A binder for this site on H/ACA ribonucleoprotein complex subunit 2 faced a mixed chemical problem. Helices, strands and loops contributed aliphatic and aromatic surface, interspersed with carboxylates, amides and exposed backbone. Covering nonpolar surface is generally favorable, but polar groups buried alongside it lose their water and need new partners.

The target sequence was: MGTEIVVNPKAYPLPDAQLTITILDLIQQAANYKQLKKSANEATKTLNRGISEFVVMAADIESLEILLHLPLLAEDKNVPYVFVPSKQALGRACGVTRSVIACSVTSIEGS

The starting nanobody was: EVQLVESGGGVVQPGGSLRLSCAASGFAVSTYIMYWYRQAAGIERELIASILRRGSKFYVDSVKGRFTISRDNSENTMYLQMNSLRAEDTGLYYCAALNANVGVPLSDYFLYWGQGTLVTVSS

Co-folded model of the target and the binder:
Amino acid sequence: MGTEIVVNPKAYPLPDAQLTITILDLIQQAANYKQLKKSANEATKTLNRGISEFVVMAADIESLEILLHLPLLAEDKNVPYVFVPSKQALGRACGVTRSVIACSVTSIEGS
Amino acid sequence: EVQLVESGGGVVQPGGSLRLSCAASGFAVSTYIMYWYRQAAGIERELIASILRRGSKFYVDSVKGRFTISRDNSENTMYLQMNSLRAEDTGLYYCAALNANVGVPLSDYFLYWGQGTLVTVSS
């Protein structure tokens, strides 16, 4: 029996598998257009600056509490947000070889 | 009830053009993230274009410069203008809409799909 990913119940909302795939597809496209920031710190900055269009977080981190300000900030800024179950899969969608725990799709190009 | 209905598919020669439509009901197209996917026989669906709520548009490299995603809020319809069509563009084209509610973060997210419209590029 394969090992299931253990997901923190505070990682809400957590979409089903098909929706997760479409979210990761979007992240990959945004990365290719250089409209993606790849850390919790940078995601926070994009939200505060009003340039974030979508925030995605990983649910399988040991200390989810380090991300929980992001849902609150995104709600305040009227920016949609979602968790995905695997930080490894999010990293691959972001185009990096490491895990990514949070990212932000931006309305402008660059860094 | 959310519904997406694709139309505009057909048979076209290489180099030709088609415009696909995705008529939406039950939501405003401006409030969702919307997608075009395509599926060739025996292959998984491929995301080819997306349009975000604030109007950012993304394309996969194989269609960039040839395809244009757009939406018309007054007609509540998303479009895909496909130019310079190639045989490898043949497939079933689906629109999809992601309900990522803003300001209601505890709502379930939903992904809605249309039924698909067939595009055949052949000489």

All structures and outcomes here were computed, so the rankings express predicted interface quality, untested by experiment. Residues are numbered sequentially along each chain, not by an antibody scheme. Each mutant was made from, and compared with, the best design so far, called the incumbent.

## Mutant 1: S56R

The CDR2 edit S56R scored far below the starting design. Serine had formed a hydrogen bond to target E53. Arginine could in principle pair with that carboxylate, but no reliable pose emerged, perhaps because the chain was too long for a partner so near.

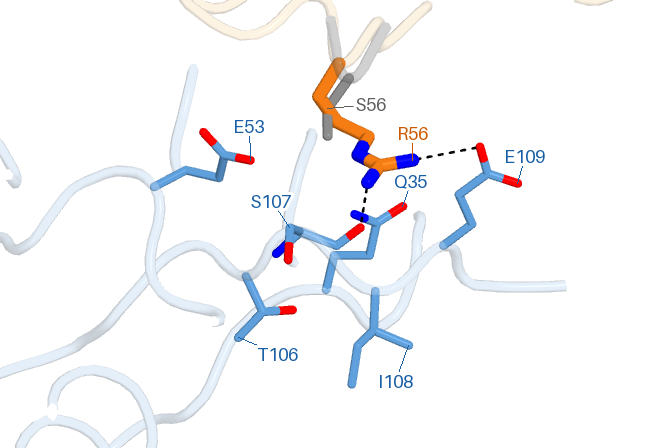
S56R is shown near target Q35 and E53, with the old side chain gray, the new one orange and target residues blue. The close-ups each come from a single predicted structure, whose polar contacts are dashed; the description keeps to bonds found in a majority of the models.

## Mutant 2: F58N

With F58N, also in CDR2, the design fell far below the incumbent. The phenyl ring had lain against target L26, Q29, A30, Y33, Q35 and V105. The mutant could not be placed with confidence, and a small polar amide was presumably a poor cover for so broad a patch.

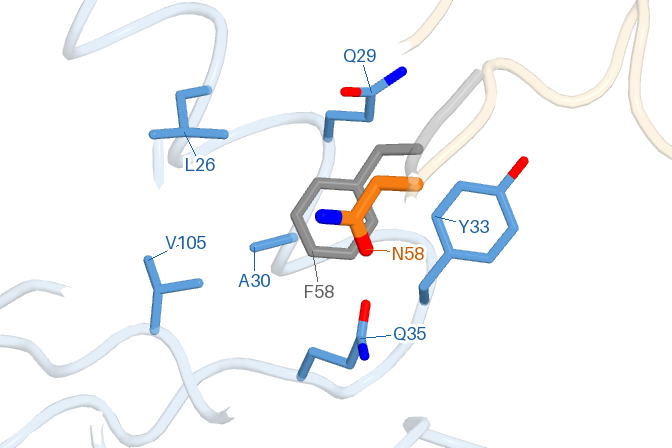
F58N is shown with target L26, Q29, A30, Y33, Q35 and V105.

## Mutant 3: V102P

V102P, in CDR3, scored above the incumbent and was carried forward. Valine had touched target N78, V79 and P80, and proline kept N78 and P80. Further along the loop, binder L106 met target F83 and lost its backbone hydrogen bond to Y12, while binder S107 replaced Y109 against target P13. Proline restricts the backbone, so the gain may have come from loop shape.

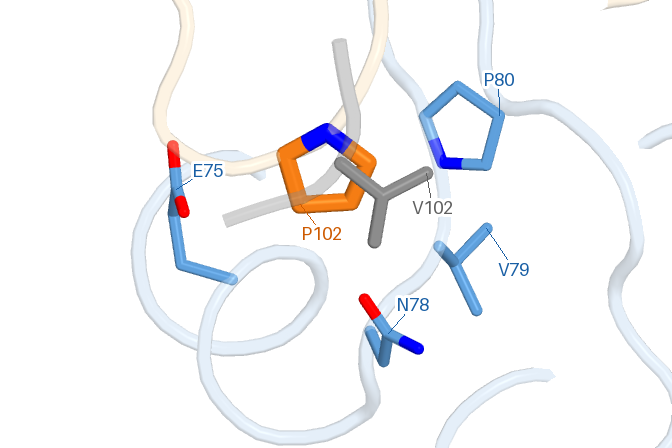
V102P appears beside target E75, N78, V79 and P80.

## Mutant 4: S107A

The CDR3 edit S107A scored about level with the incumbent and was not kept. Alanine rested on target P13 as serine had, although binder L111 lost touch with target Q18. The hydroxyl apparently contributed little.

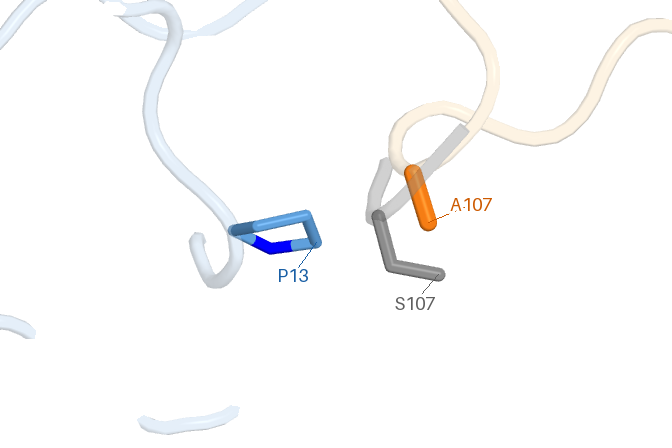
S107A is shown beside target P13.

## Mutant 5: F58G

F58G scored far below the incumbent. Glycine removed the whole side chain that had bridged the target's helix, around L26 and Y33, and its strand residue V105. No dependable pose remained, consistent with the loss of a central anchor.

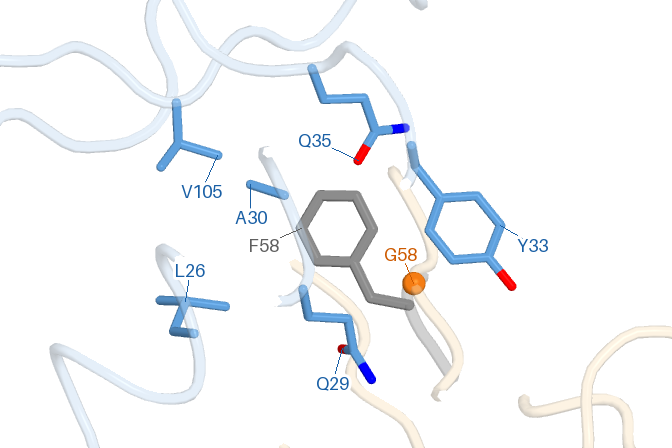
F58G is shown among target residues including L26, Y33 and V105.

## Mutant 6: F58R

Arginine at the same position, F58R, also came in far below the incumbent. Again no trustworthy pose replaced the ring's contacts. Since a large side chain fared as poorly as the small ones, the patch probably favored phenylalanine's flat, nonpolar shape rather than mere bulk.

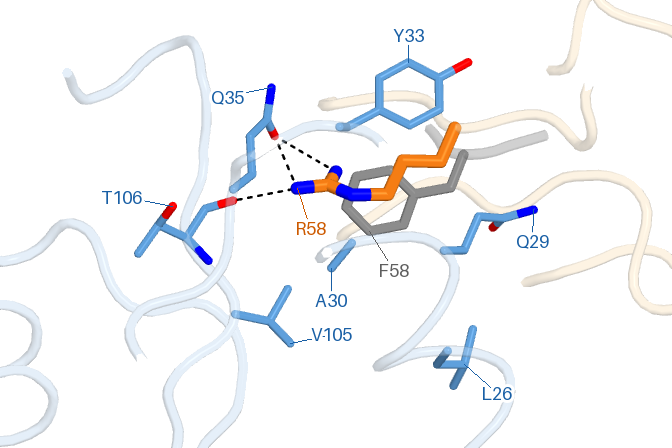
F58R appears with target L26, Q29, Y33, Q35 and V105.

## Mutant 7: S56R

Repeated on the design carrying V102P, S56R scored far below the incumbent. This time a pose was available, in which arginine lay against target Q35 and did not replace serine's hydrogen bond to E53. CDR3 contacts shifted too, with binder L106 leaving target F83 and binder Y109 losing its bond to the target Y81 backbone. Opposite charge seemed to be of little use without suitable geometry.

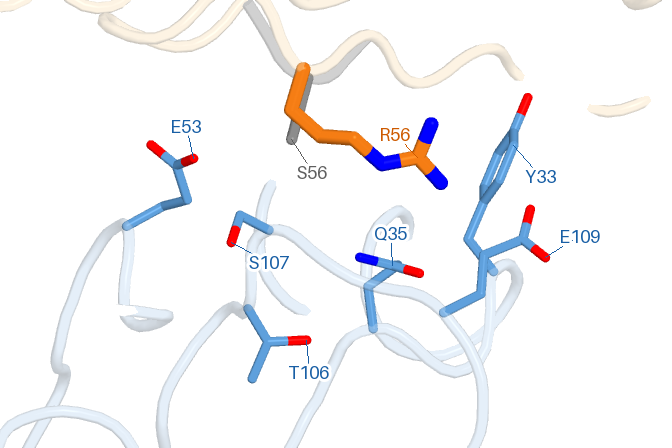
S56R is shown with target Y33, Q35 and E53.

## Mutant 8: L111S

L111S, late in CDR3, scored roughly even with the incumbent, which stayed in place. Leucine had covered target Q18, L19 and T22, whereas serine only grazed the latter two. Binder Y35 and Y37 lost some packing and S56 lost its bond to target E53, while binder L47 and Y109 gained contacts with target L26 and P13, respectively. The contacts did not readily explain why the losses were tolerated.

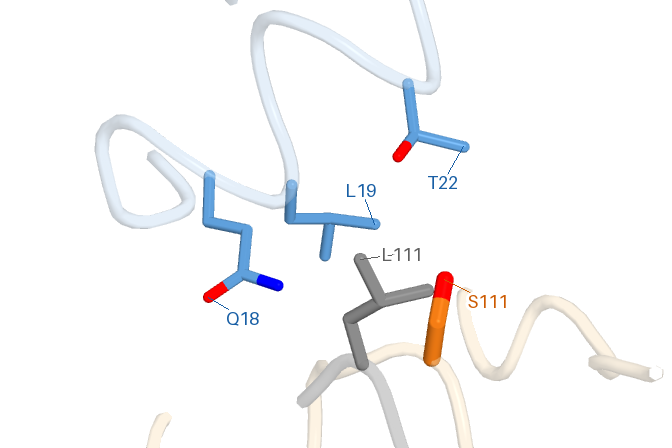
L111S is shown facing target Q18, L19 and T22.

## Mutant 9: L98V

Shortening a CDR3 side chain with L98V lifted the design above the incumbent, and the edit joined V102P. Both residues touched target L19, so the differences lay elsewhere. Binder Y35 gained a hydrogen bond to target T22, binder R54 gained one to the target S52 backbone, and binder A100 met target P80. Some CDR3 contacts were lost, including the bond from Y109 to the target Y81 backbone. The smaller valine may have let neighboring residues settle closer.

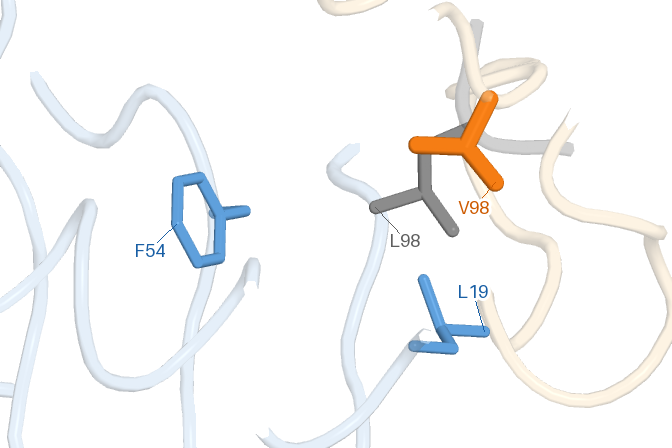
L98V appears with target L19 and F54.

## Mutant 10: P105T

The CDR3 edit P105T scored below the incumbent. Proline had rested on target Y81, but threonine only brushed Y12. Binder L106 also moved to target Y12, giving up V82 and a backbone pairing with Y81, and binder Y35 lost its bond to target T22. The proline ring had probably helped hold the loop along the target strand.

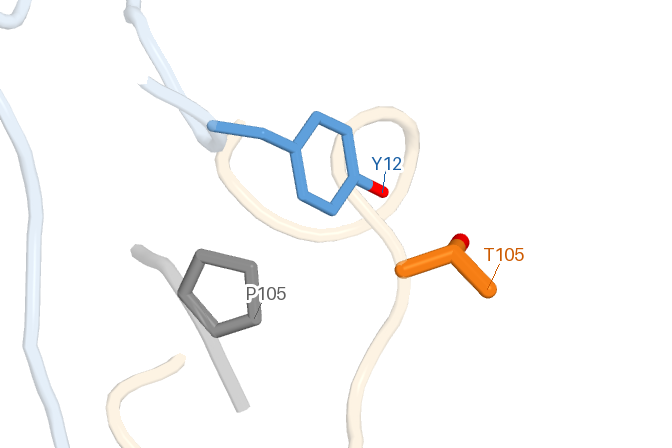
P105T is shown near target Y12, with the old binder laid onto the new pose.

## Mutant 11: L106Q

L106Q, at the next position, likewise ranked below the incumbent. Leucine had contacted target I23 and V82 while its backbone paired with Y81. Glutamine lay instead against target Y12, P13 and L14, with hydrogen bonds to Y12 and the L14 backbone. Binder Y37 replaced Y35 as the bonding partner of target T22. The new polar bonds apparently did not repay the lost nonpolar packing.

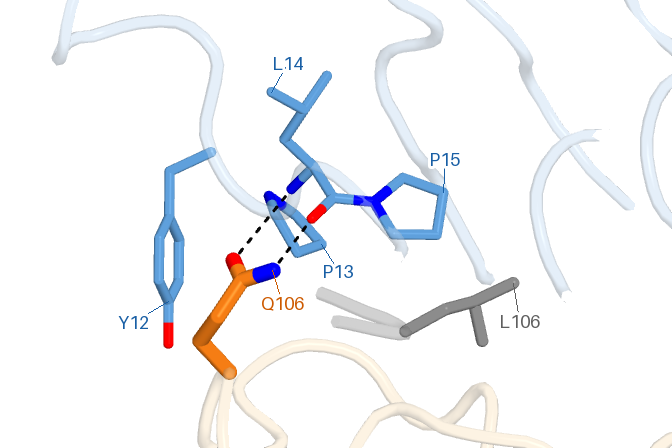
L106Q is shown near target Y12, P13 and L14, with the old binder superimposed on the new pose.

## Mutant 12: G103L

G103L, in CDR3, scored neither clearly above nor below the incumbent and was not retained. Glycine's backbone pairing with target V79 gave way to a glancing leucine contact with E75. Binder P102 picked up target V79, and binder R54 exchanged a bond to the target G50 backbone for one to that of N78. These changes may have roughly canceled.

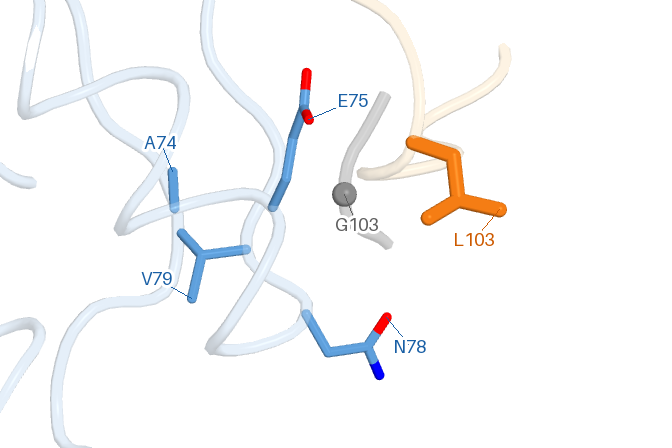
G103L appears with target A74, E75, N78 and V79.

## Mutant 13: Y109K

The CDR3 edit Y109K scored above the incumbent and was carried forward with L98V and V102P. By this stage tyrosine made only marginal contact with target L19. Lysine lay along target Y81 and hydrogen-bonded to its backbone, although binder P105 lost its packing there and L106 its backbone pairing. Binder Y35 added a bond to the target T22 backbone, and binder L52 and R53 met target V105 and P80, respectively. A slender, flexible donor seemed to suit this space better than an underused ring.

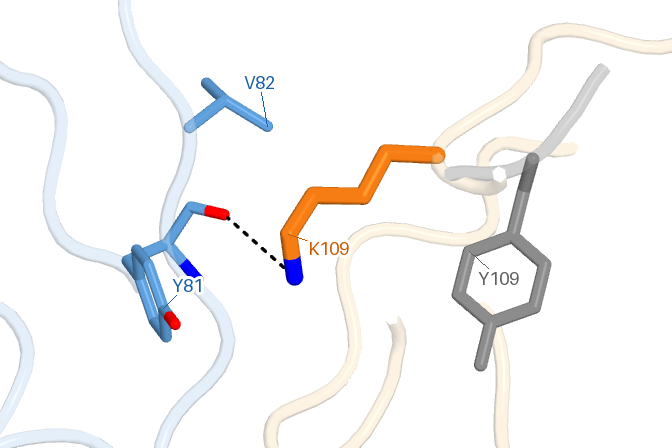
Y109K is shown beside target Y81 and V82.

## Mutant 14: A100W

Enlarging a CDR3 residue with A100W put the design below the incumbent. Alanine had touched target F54 and paired its backbone with Y81. Tryptophan reached target I23, F54, P80 and V82 but lacked that pairing, and binder Y35 lost its packing on target T22 and its bond to that residue's backbone. Despite its wider contact, the indole may have wedged the surfaces apart.

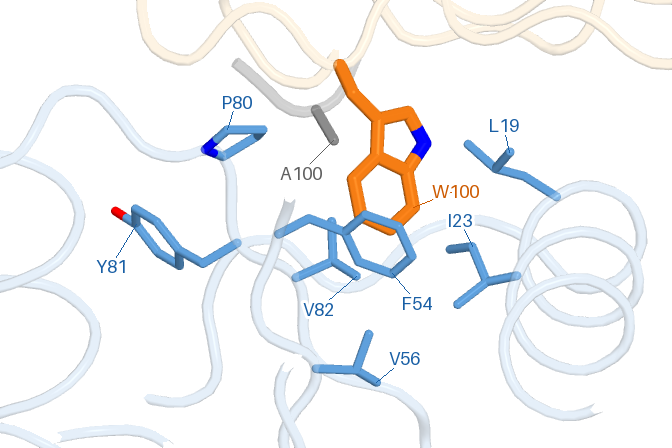
A100W appears among target I23, F54, P80, Y81 and V82.

## Mutant 15: L111G

L111G scored far below the incumbent. Leucine's contacts with target Q18, L19 and T22 shrank to a faint touch on L19. Hydrogen bonds from binder Y35 to the target T22 backbone and from binder G103 to target E75 also vanished. Because serine had been tolerated, lost bulk was an incomplete explanation. Glycine's flexibility may have loosened the loop, or this incumbent may have relied more on leucine than the earlier one.

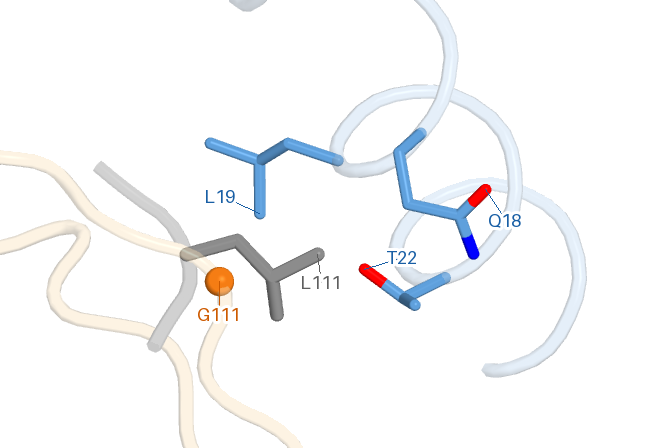
L111G is shown with target Q18, L19 and T22.

## Mutant 16: N101Y

With N101Y in CDR3, the design dropped far below the incumbent. Both side chains merely skimmed target P80, so direct contacts did not explain the fall. Binder A100, G103 and P105 gained contacts, while those that Y35, L52 and R53 had acquired with Y109K disappeared. An indirect effect on the seating of the loop was possible.

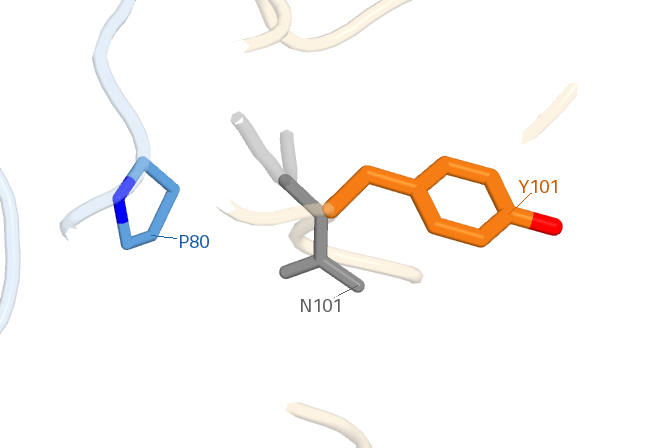
N101Y is shown near target P80.

## Mutant 17: L111Y

L111Y ranked far below the incumbent. Tyrosine retained target Q18 and L19 but not T22, and binder Y35 lost both its bond to the target T22 backbone and its contact with L26. The larger, rigid ring may have disturbed the fit against the helix in a way that a small serine had not.

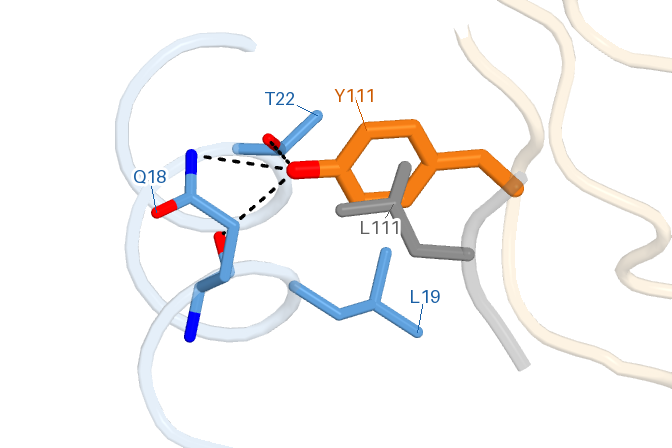
L111Y appears with target Q18, L19 and T22.

## The resulting design

The best design of the series carried L98V/V102P/Y109K. It scored far above the start, and its interface was predicted with confidence.

Its sequence was: EVQLVESGGGVVQPGGSLRLSCAASGFAVSTYIMYWYRQAAGIERELIASILRRGSKFYVDSVKGRFTISRDNSENTMYLQMNSLRAEDTGLYYCAAVNANPGVPLSDKFLYWGQGTLVTVSS

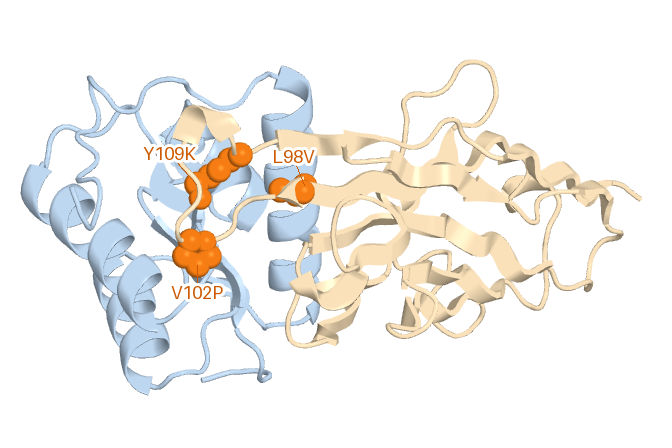
The whole final complex is shown with the target pale blue, the binder pale orange and the side chains that differ from the start as orange spheres.

## What the predictions favored

In CDR2, the predictions favored a nonpolar aromatic ring at binder position 58, spanning target L26, Y33 and V105, and a small hydrogen-bonding residue at 56 beside target E53. Binder Y35, Y37 and S50 supplied hydrogen bonds to target T22, D25 and Q29, respectively. Those binder positions were never edited, although loss of a Y35 bond accompanied many of the lower rankings.

In CDR3, the preferred residues were a compact valine at 98 against target L19, alanine at 100 against target F54, prolines at 102 and 105, nonpolar leucine at 106, and a lysine at 109 that reached the target Y81 backbone. Leucine suited 111, though serine matched it in an earlier design. Positions 103 and 107 each tolerated the one edit tried.

The predictions argued most strongly against asparagine, glycine or arginine at 58, arginine at 56, tyrosine at 101, and glycine or tyrosine at 111. They also disfavored tryptophan at 100, threonine at 105 and glutamine at 106. Overall, they favored keeping the existing aromatic anchor and fitting CDR3 closely to the target, without adding aromatic bulk to that loop.